The target is the toxin component of a bacterial toxin-antitoxin system.

Target sequence: MKKPSYDLEEIKELLQGKDTRFVTRSSRQDAVKLGYAADDEMVNRILNITSKEFYKTMPAEKFPFFQDVYYTYDGTKKIYIKIQKSLTGKGVIISFKETV

Starting minibinder: QEEEEEEEEEIREEETELEMLIQNLIELLELMENRRGNPGEFRKILEQLEEIFQEKEEEEEKQQGGNKRIKRFLRIASKLIKKLKKLLKKYQ

Here is the predicted structure of the unmutated complex.
């Protein structure tokens, strides 16, 4: 269990701006299944996670970027959140899905 | 049925990786247009992104029938790479 690769508060700031964030198609599709019908709803949920919910950081398979994984709960549903930065430093939501 | 679920997940992972490739190519274009770096750095980054592109191209050729979304992403990435190469020549 290492430290996150990214500062969580910085990521949260980046995610609040449409021009400073990028939401992947798969994360959007999975968030809709969880009842987060718009990107801003997904972002608002991420704004409420804490550093204590950090699980791990891991290298991306093909890119020279690390990815930070958080687990949080929406009621009884456990949510797997994976975030990173992009080439110019945008906040990226790679995964936002229910996990078992 | 287990193999079907694993294949679908792999396809979604491939689509996400291609999506990130395209996003990073777009961001490199923005850096070059705004002159936020030097040609050596741009060339090195483009070479890394092109290697990823070529790897994904080879993986798509191995899949019979092909995935239409992956093929579309590859075409977009190819056009972006060509544009970036032309722009890099102007920086000489």
């Amino acid at each position: 269990m290492k430290k996150p690769s990214y500062d969580l508060e910085e990521i949260k700031e980046l995610l609040q701006g449409k021009d400073t964030r990028f939401v992947t198609r798969s994360s959007r599709q999975d968030a809709v299944k969880l009842g987060y019908a718009a990107d801003d709803e997904m972002v608002n949920r991420i704004l409420n996670i804490t550093s204590k919910e950090f699980y791990k950081t891991m290298p991306a398979e093909k890119f020279p970027f690390f990815q930070d994984v958080y687990y949080t709960y929406d009621g009884t549903k456990k949510i797997y959140i994976k975030i990173q930065k992009s080439l110019t430093g945008k906040g990226v939501i790679i995964s936002f899905k229910e996990t078992v | 049925q287990e193999e079907e679920e694993e294949e679908e997940e792999e396809i979604r992972e491939e689509e996400t990786e291609l999506e990130m490739l395209i996003q990073n190519l777009i961001e490199l274009l923005e850096l070059m247009e705004n002159r936020r770096g030097n040609p050596g750095e741009f060339r090195k980054i483009l070479e890394q992104l092109e290697e990823i592109f070529q790897e994904k191209e080879e993986e798509e050729e191995k899949q019979q029938g092909g995935n239409k979304r992956i093929k579309r992403f590859l075409r977009i990435a190819s056009k972006l790479i060509k544009k970036l190469k032309k722009l890099l020549k102007k920086y000489q």

Nothing was assayed, so every structure and every effect on binding below is a model's prediction.

The first variant was E17N, in the binder's first helix, where E17 sat near the like-charged E61 of the target. According to the structural model, the swap left binding essentially unaffected. N17 hydrogen-bonded to E61, but binder M20 lost touch with target F63, so any relief of repulsion may have been offset. The starting design remained the baseline.

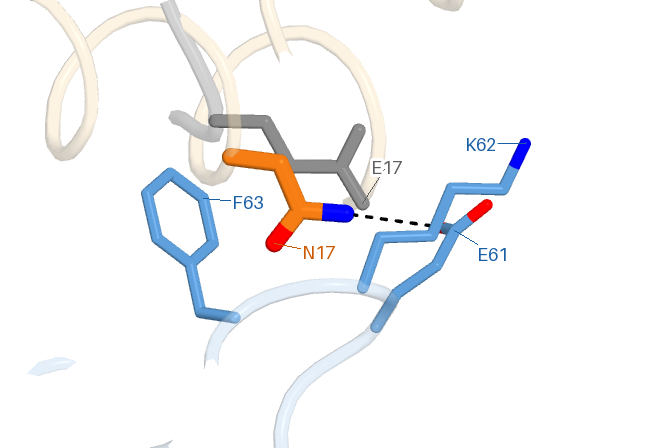
E17N beside target E61, K62 and F63, with the old side chain gray, the new one orange and target residues blue. The close-ups each come from a single predicted structure, whose polar contacts are dashed; a bond that most other predictions lack is treated as absent in the text.

Next came E27L with L49E. Binder E27 hydrogen-bonded to the target's S86, L87 and T88 and lay against K90, while L49, in helix 2, rested on target F63. This variant was expected to bind far more weakly than the baseline. The model could not place it reliably on the target. Losing the hydrogen bonds or putting a charge beside a phenyl ring could each have been responsible.

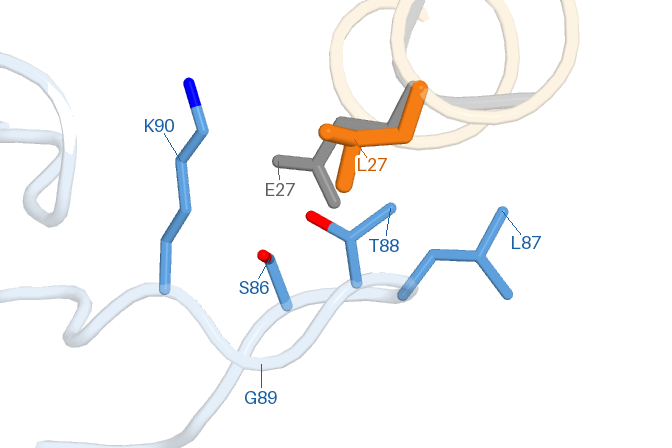
E27L, laid onto the earlier design's pose, with target S86 through K90.

E17D was paired with K62E, changing the acid near target E61 and a binder lysine in helix 2 with no lasting target contact. Bearing these swaps, the binder had about the same predicted binding strength. D17 only grazed the target's K62 and F63, and binder E62 stayed clear, so neither position seemed to matter much.

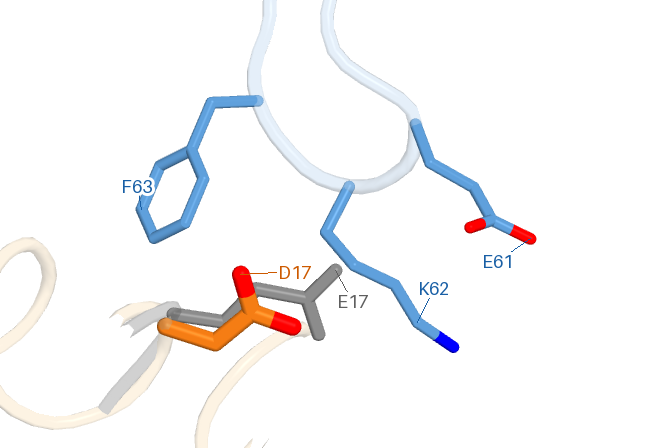
E17D with target E61, K62 and F63.

E27H and I45Y altered the glutamate bonded to target S86, L87 and T88 and a helix 2 isoleucine that leaned on target L87. Relative to the baseline, they made the modelled interaction far weaker. Again no trustworthy complex emerged. Histidine may not have reproduced the glutamate's bonds, or tyrosine may have crowded L87.

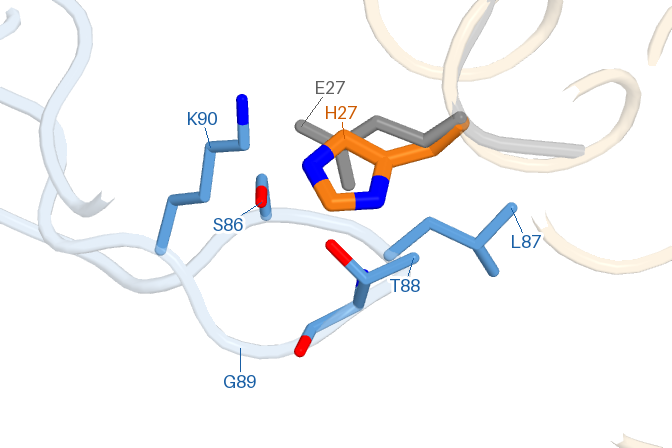
E27H, superimposed on the earlier design's pose, with target S86 through K90.

N24F replaced a helix 1 asparagine that touched the target's F65 and L87 and hydrogen-bonded to the L87 backbone. As I read the prediction, it was a non-event for binding. F24 lay against target F63, F65, S86 and L87, and the wider packing plausibly paid for the missing hydrogen bond.

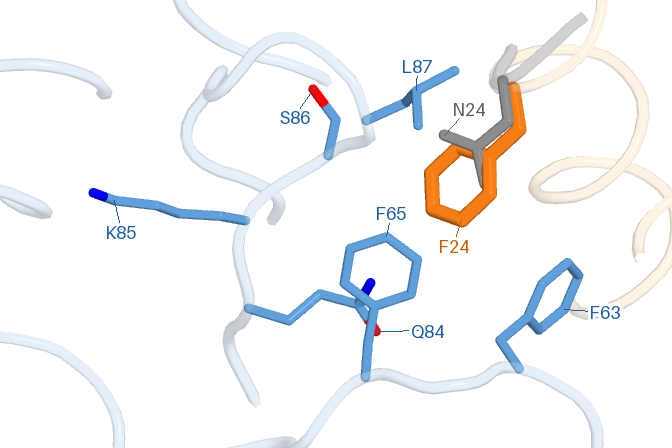
N24F among target F63, F65 and Q84 through L87.

E9L and L21P both fell in helix 1, where E9 formed a salt bridge with target K97 and L21 contacted target F63. After these swaps, the binder showed a loss in computed affinity. Neither new residue held on to the target, and binder R12, T16 and E19 each shed a contact. I suspect that proline disturbed the helix, though the broken salt bridge could also have contributed.

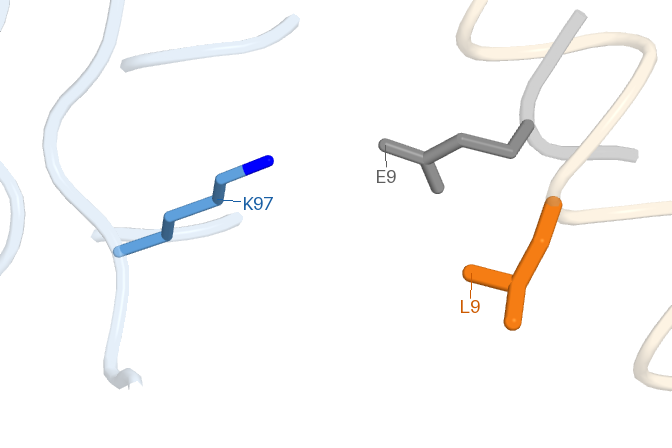
E9L with target K97.

R12A came with E59Q. Binder R12 bonded to the target's S26 backbone and paired with D30, close to the positive K33; E59, in helix 2, paired with target K62. In the model, binding was little changed. Both replacements lost those contacts, suggesting that these peripheral charge pairs were worth little, as is common where water competes for them.

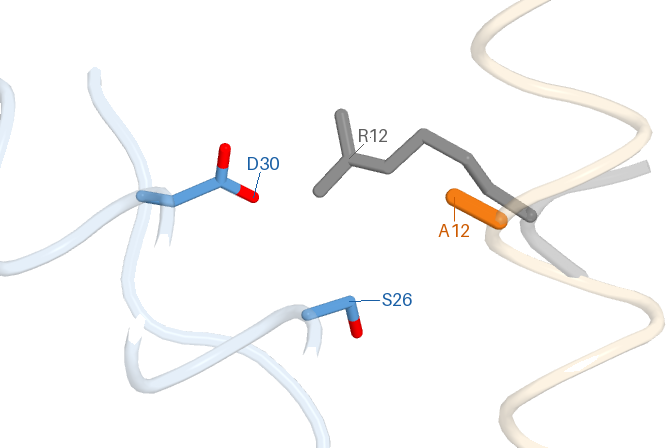
R12A with target S26 and D30.

M20A and L31H changed two nonpolar residues of helix 1. M20 nestled among the target's F22, F63, V92 and I94, and L31 covered target L87 and T88. The variant was predicted to bind much less well than the baseline. A20 scarcely reached F22 and I94, and H31 only brushed T88. Stripping hydrophobic packing from two patches probably explained the drop, although their shares could not be separated.

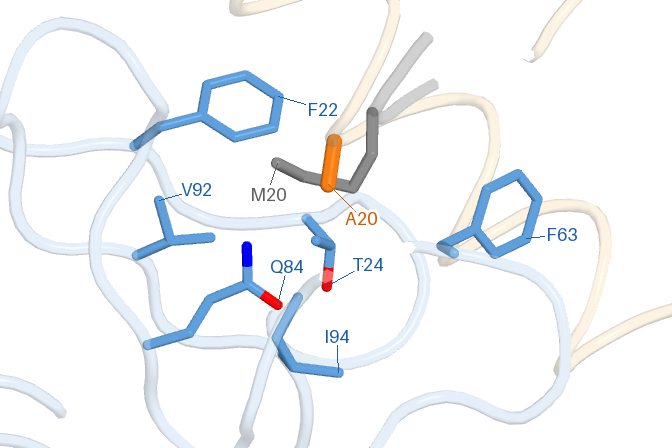
M20A among target F22, T24, F63, Q84, V92 and I94.

N24L returned to the asparagine beside target F65 and L87. With this substitution, the binder was expected to hold the target about as firmly as before. L24 contacted target F63, F65 and L87 without the backbone hydrogen bond. As with phenylalanine, nonpolar contact seemed an even trade.

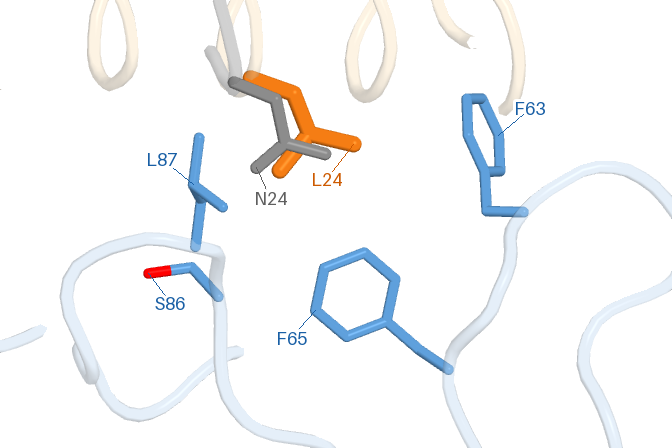
N24L with target F63, F65, S86 and L87.

E27D shortened the acid bonded to target S86, L87 and T88, while E55P replaced a helix 2 partner of target K62. Together they made the predicted interaction far weaker than the baseline's. D27 gained a salt bridge to target K90 but hydrogen-bonded only to T88. P55 made no stable contact, and binder L31 and I45 came away from L87. Either the shorter reach or a proline-distorted helix could have loosened this end of the interface.

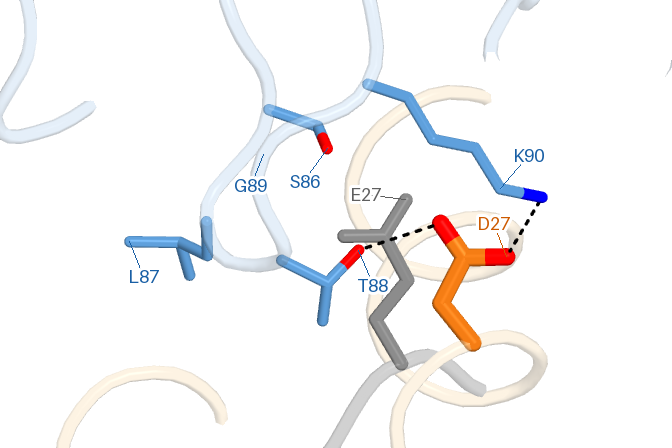
E27D with target S86 through K90.

L28Y enlarged a helix 1 leucine that just skimmed target L87. Judging by the model, it was a large loss for binding. Y28 did press against L87, but binder N24 lost both its packing and its hydrogen bond there. The bulky ring may have displaced the target residue from its other partners.

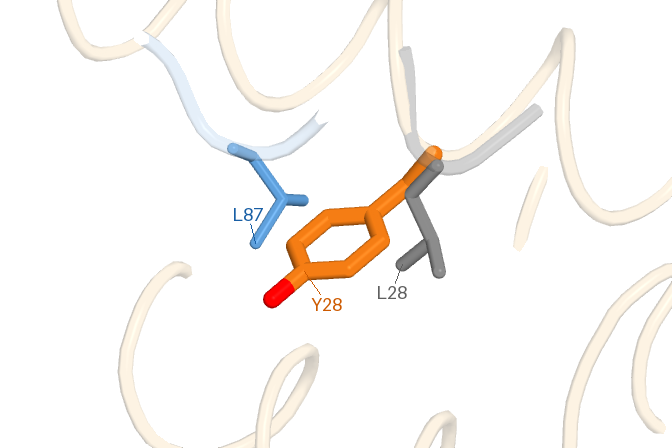
L28Y with target L87.

M20L and E27D changed the methionine among target F22, F63, V92 and I94 and the glutamate at target S86 through K90. Afterward, computed affinity fell far below the baseline's. L20 retained only F63 and I94. D27 bonded to S86 and paired with K90, but lacked the backbone hydrogen bonds. Either shortened side chain might have been responsible.

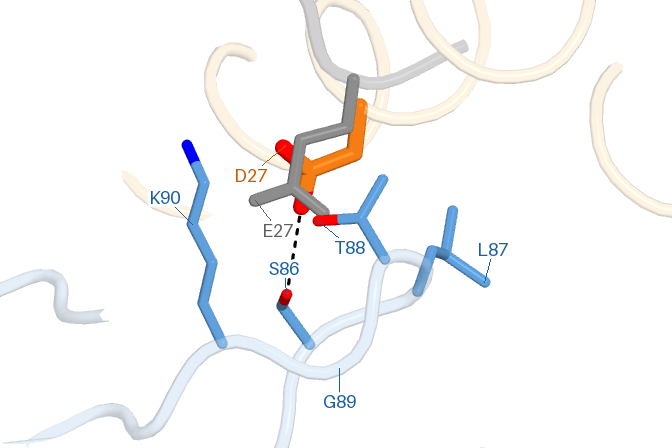
E27D, in the variant with M20L, beside target S86 through K90.

K56L was combined with F73Y. Binder K56, in helix 2, grazed target K62, and F73, in helix 3, had no persistent target contact. According to the model, the pair increased binding, and this became the new baseline. L56 settled against target K62, Y73 lightly touched target R25, and binder E17 and E19 gained packing on those two residues, respectively. Replacing a positive charge with a leucine that could lie along the lysine's aliphatic stem made chemical sense, but neither swap was tested alone.

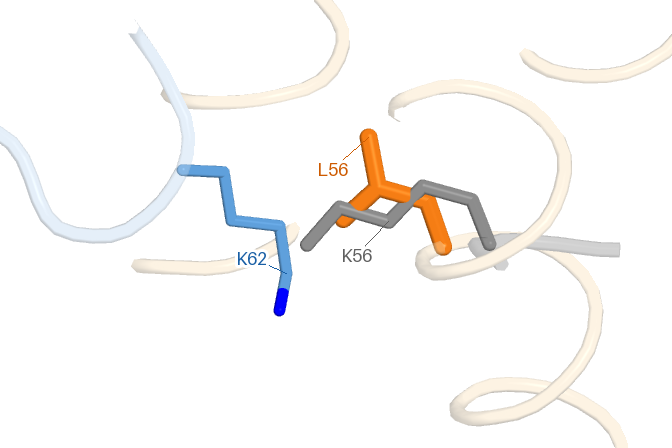
K56L with target K62.

On that baseline, E27D was tried by itself, at the glutamate bonded to target S86, L87 and T88. The variant was predicted to show far weaker binding. D27 kept hydrogen bonds to S86 and the L87 backbone and formed the K90 salt bridge, but lost its bonds to T88. One methylene less was enough, presumably because aspartate could not reach all the partners at once.

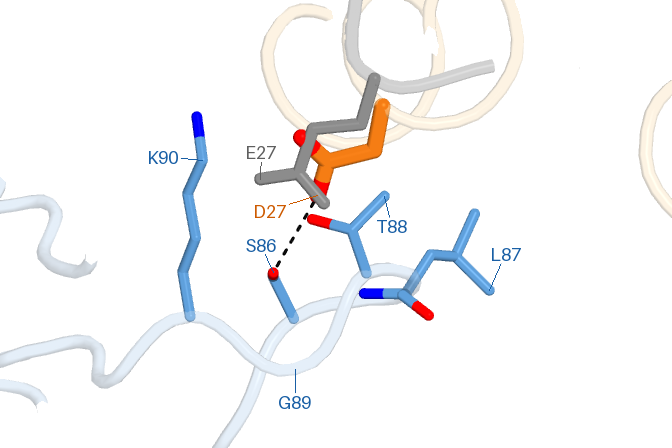
E27D as a single swap, with target S86 through K90.

The same swap at that glutamate was then joined by R69K, in helix 3, where the arginine lay against target R25 despite their like charges. Bearing both, the binder bound far less strongly in the model. D27 again paired with K90 but hydrogen-bonded only to T88, while K69 stayed near R25 without packing on it. E27D alone could have accounted for a drop of this kind.

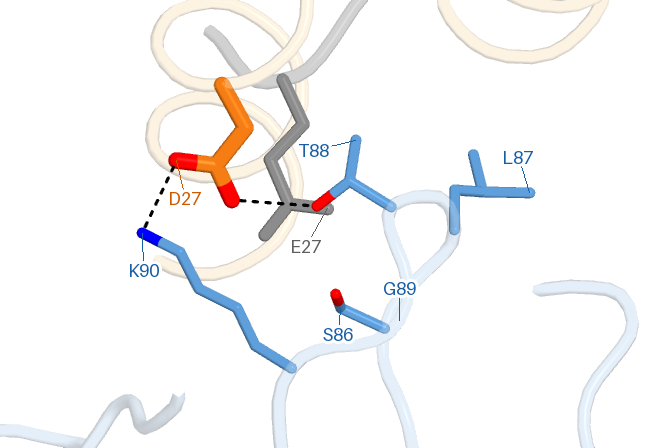
E27D, in the variant with R69K, beside target S86 through K90.

R69K on its own probed the arginine resting on target R25. Relative to the baseline, it made the computed interaction weaker. K69 left R25 and merely brushed target Q29. Arginines can stack their flat guanidinium groups, and lysine's inability to do so may have been the reason.

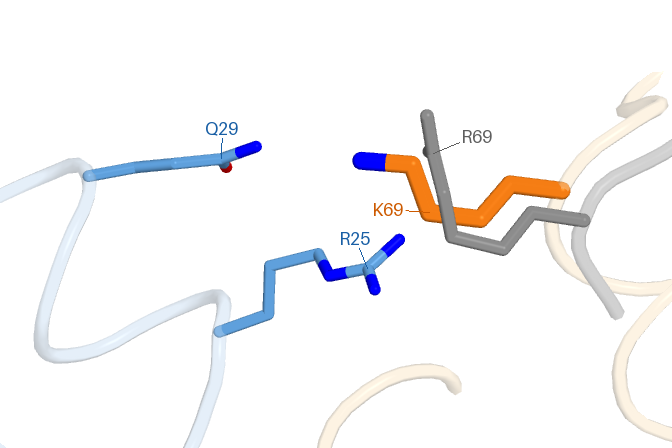
R69K with target R25 and Q29.

L49F changed a helix 2 leucine that, in this baseline, made only glancing contact with target F63. To my eye, the prediction showed a gain for binding, and the swap was carried forward. F49 reached target L87, as did binder L28. Binder E17 gained contact with target F63 and a salt bridge to target K62, while E55 lost its own. The larger ring probably completed the hydrophobic cover around L87.

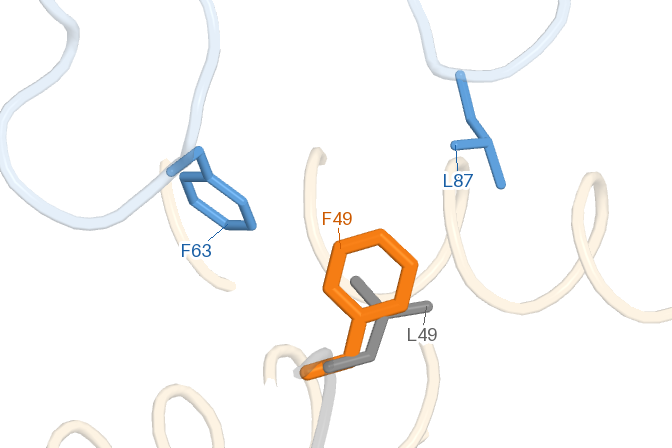
L49F with target F63 and L87.

E17N was then combined with M20L. Binder E17 now touched target K62 and F63, near E61, and M20 still sat among target F22, F63, V92 and I94. After these swaps, predicted affinity was on par with the baseline, which was retained. N17 kept only F63, L20 lost only V92, and binder E55 recovered its bridge to target K62. Leucine seemed to fill the patch adequately, pointing to E27D as the main liability in the earlier pairing with M20L.

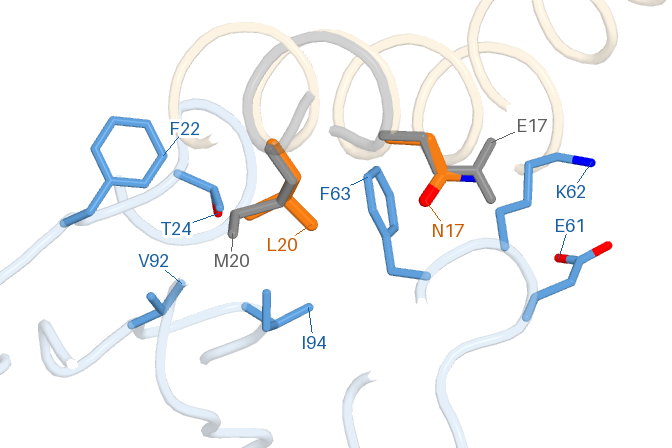
M20L and E17N with target F22, T24, E61, K62, F63, V92 and I94.

The best design therefore carried L49F, K56L and F73Y, and was predicted to bind better than the start, with a confidently modelled interface.

Final sequence: QEEEEEEEEEIREEETELEMLIQNLIELLELMENRRGNPGEFRKILEQFEEIFQELEEEEEKQQGGNKRIKRYLRIASKLIKKLKKLLKKYQ

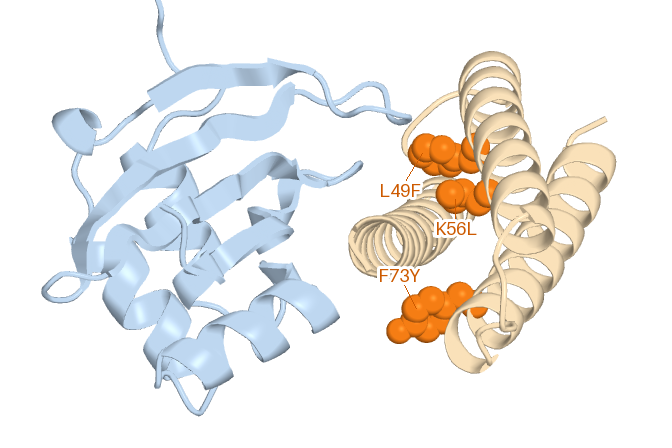
The final complex, with the target pale blue, the binder pale orange and side chains that differ from the start as orange spheres.

Overall, the predictions favored a glutamate at binder position 27, long enough to hydrogen-bond across target S86, L87 and T88. They also favored a fitted nonpolar cover for target L87, made of binder L28, L31, I45 and F49, and a sizeable hydrophobic residue, methionine or leucine, at position 20 against target F22, F63 and I94. Arginine was preferred to lysine at 69, beside target R25, and L56 and Y73 helped as a pair. Binder positions 17 and 24 accepted several side chains, and the salt bridges from 12 and 59 appeared dispensable. The clearest swaps to avoid were aspartate at 27 and tyrosine at 28. Other replacements at 27, helical prolines, and alanine at 20 with histidine at 31 also fared poorly in the model, though only in paired swaps.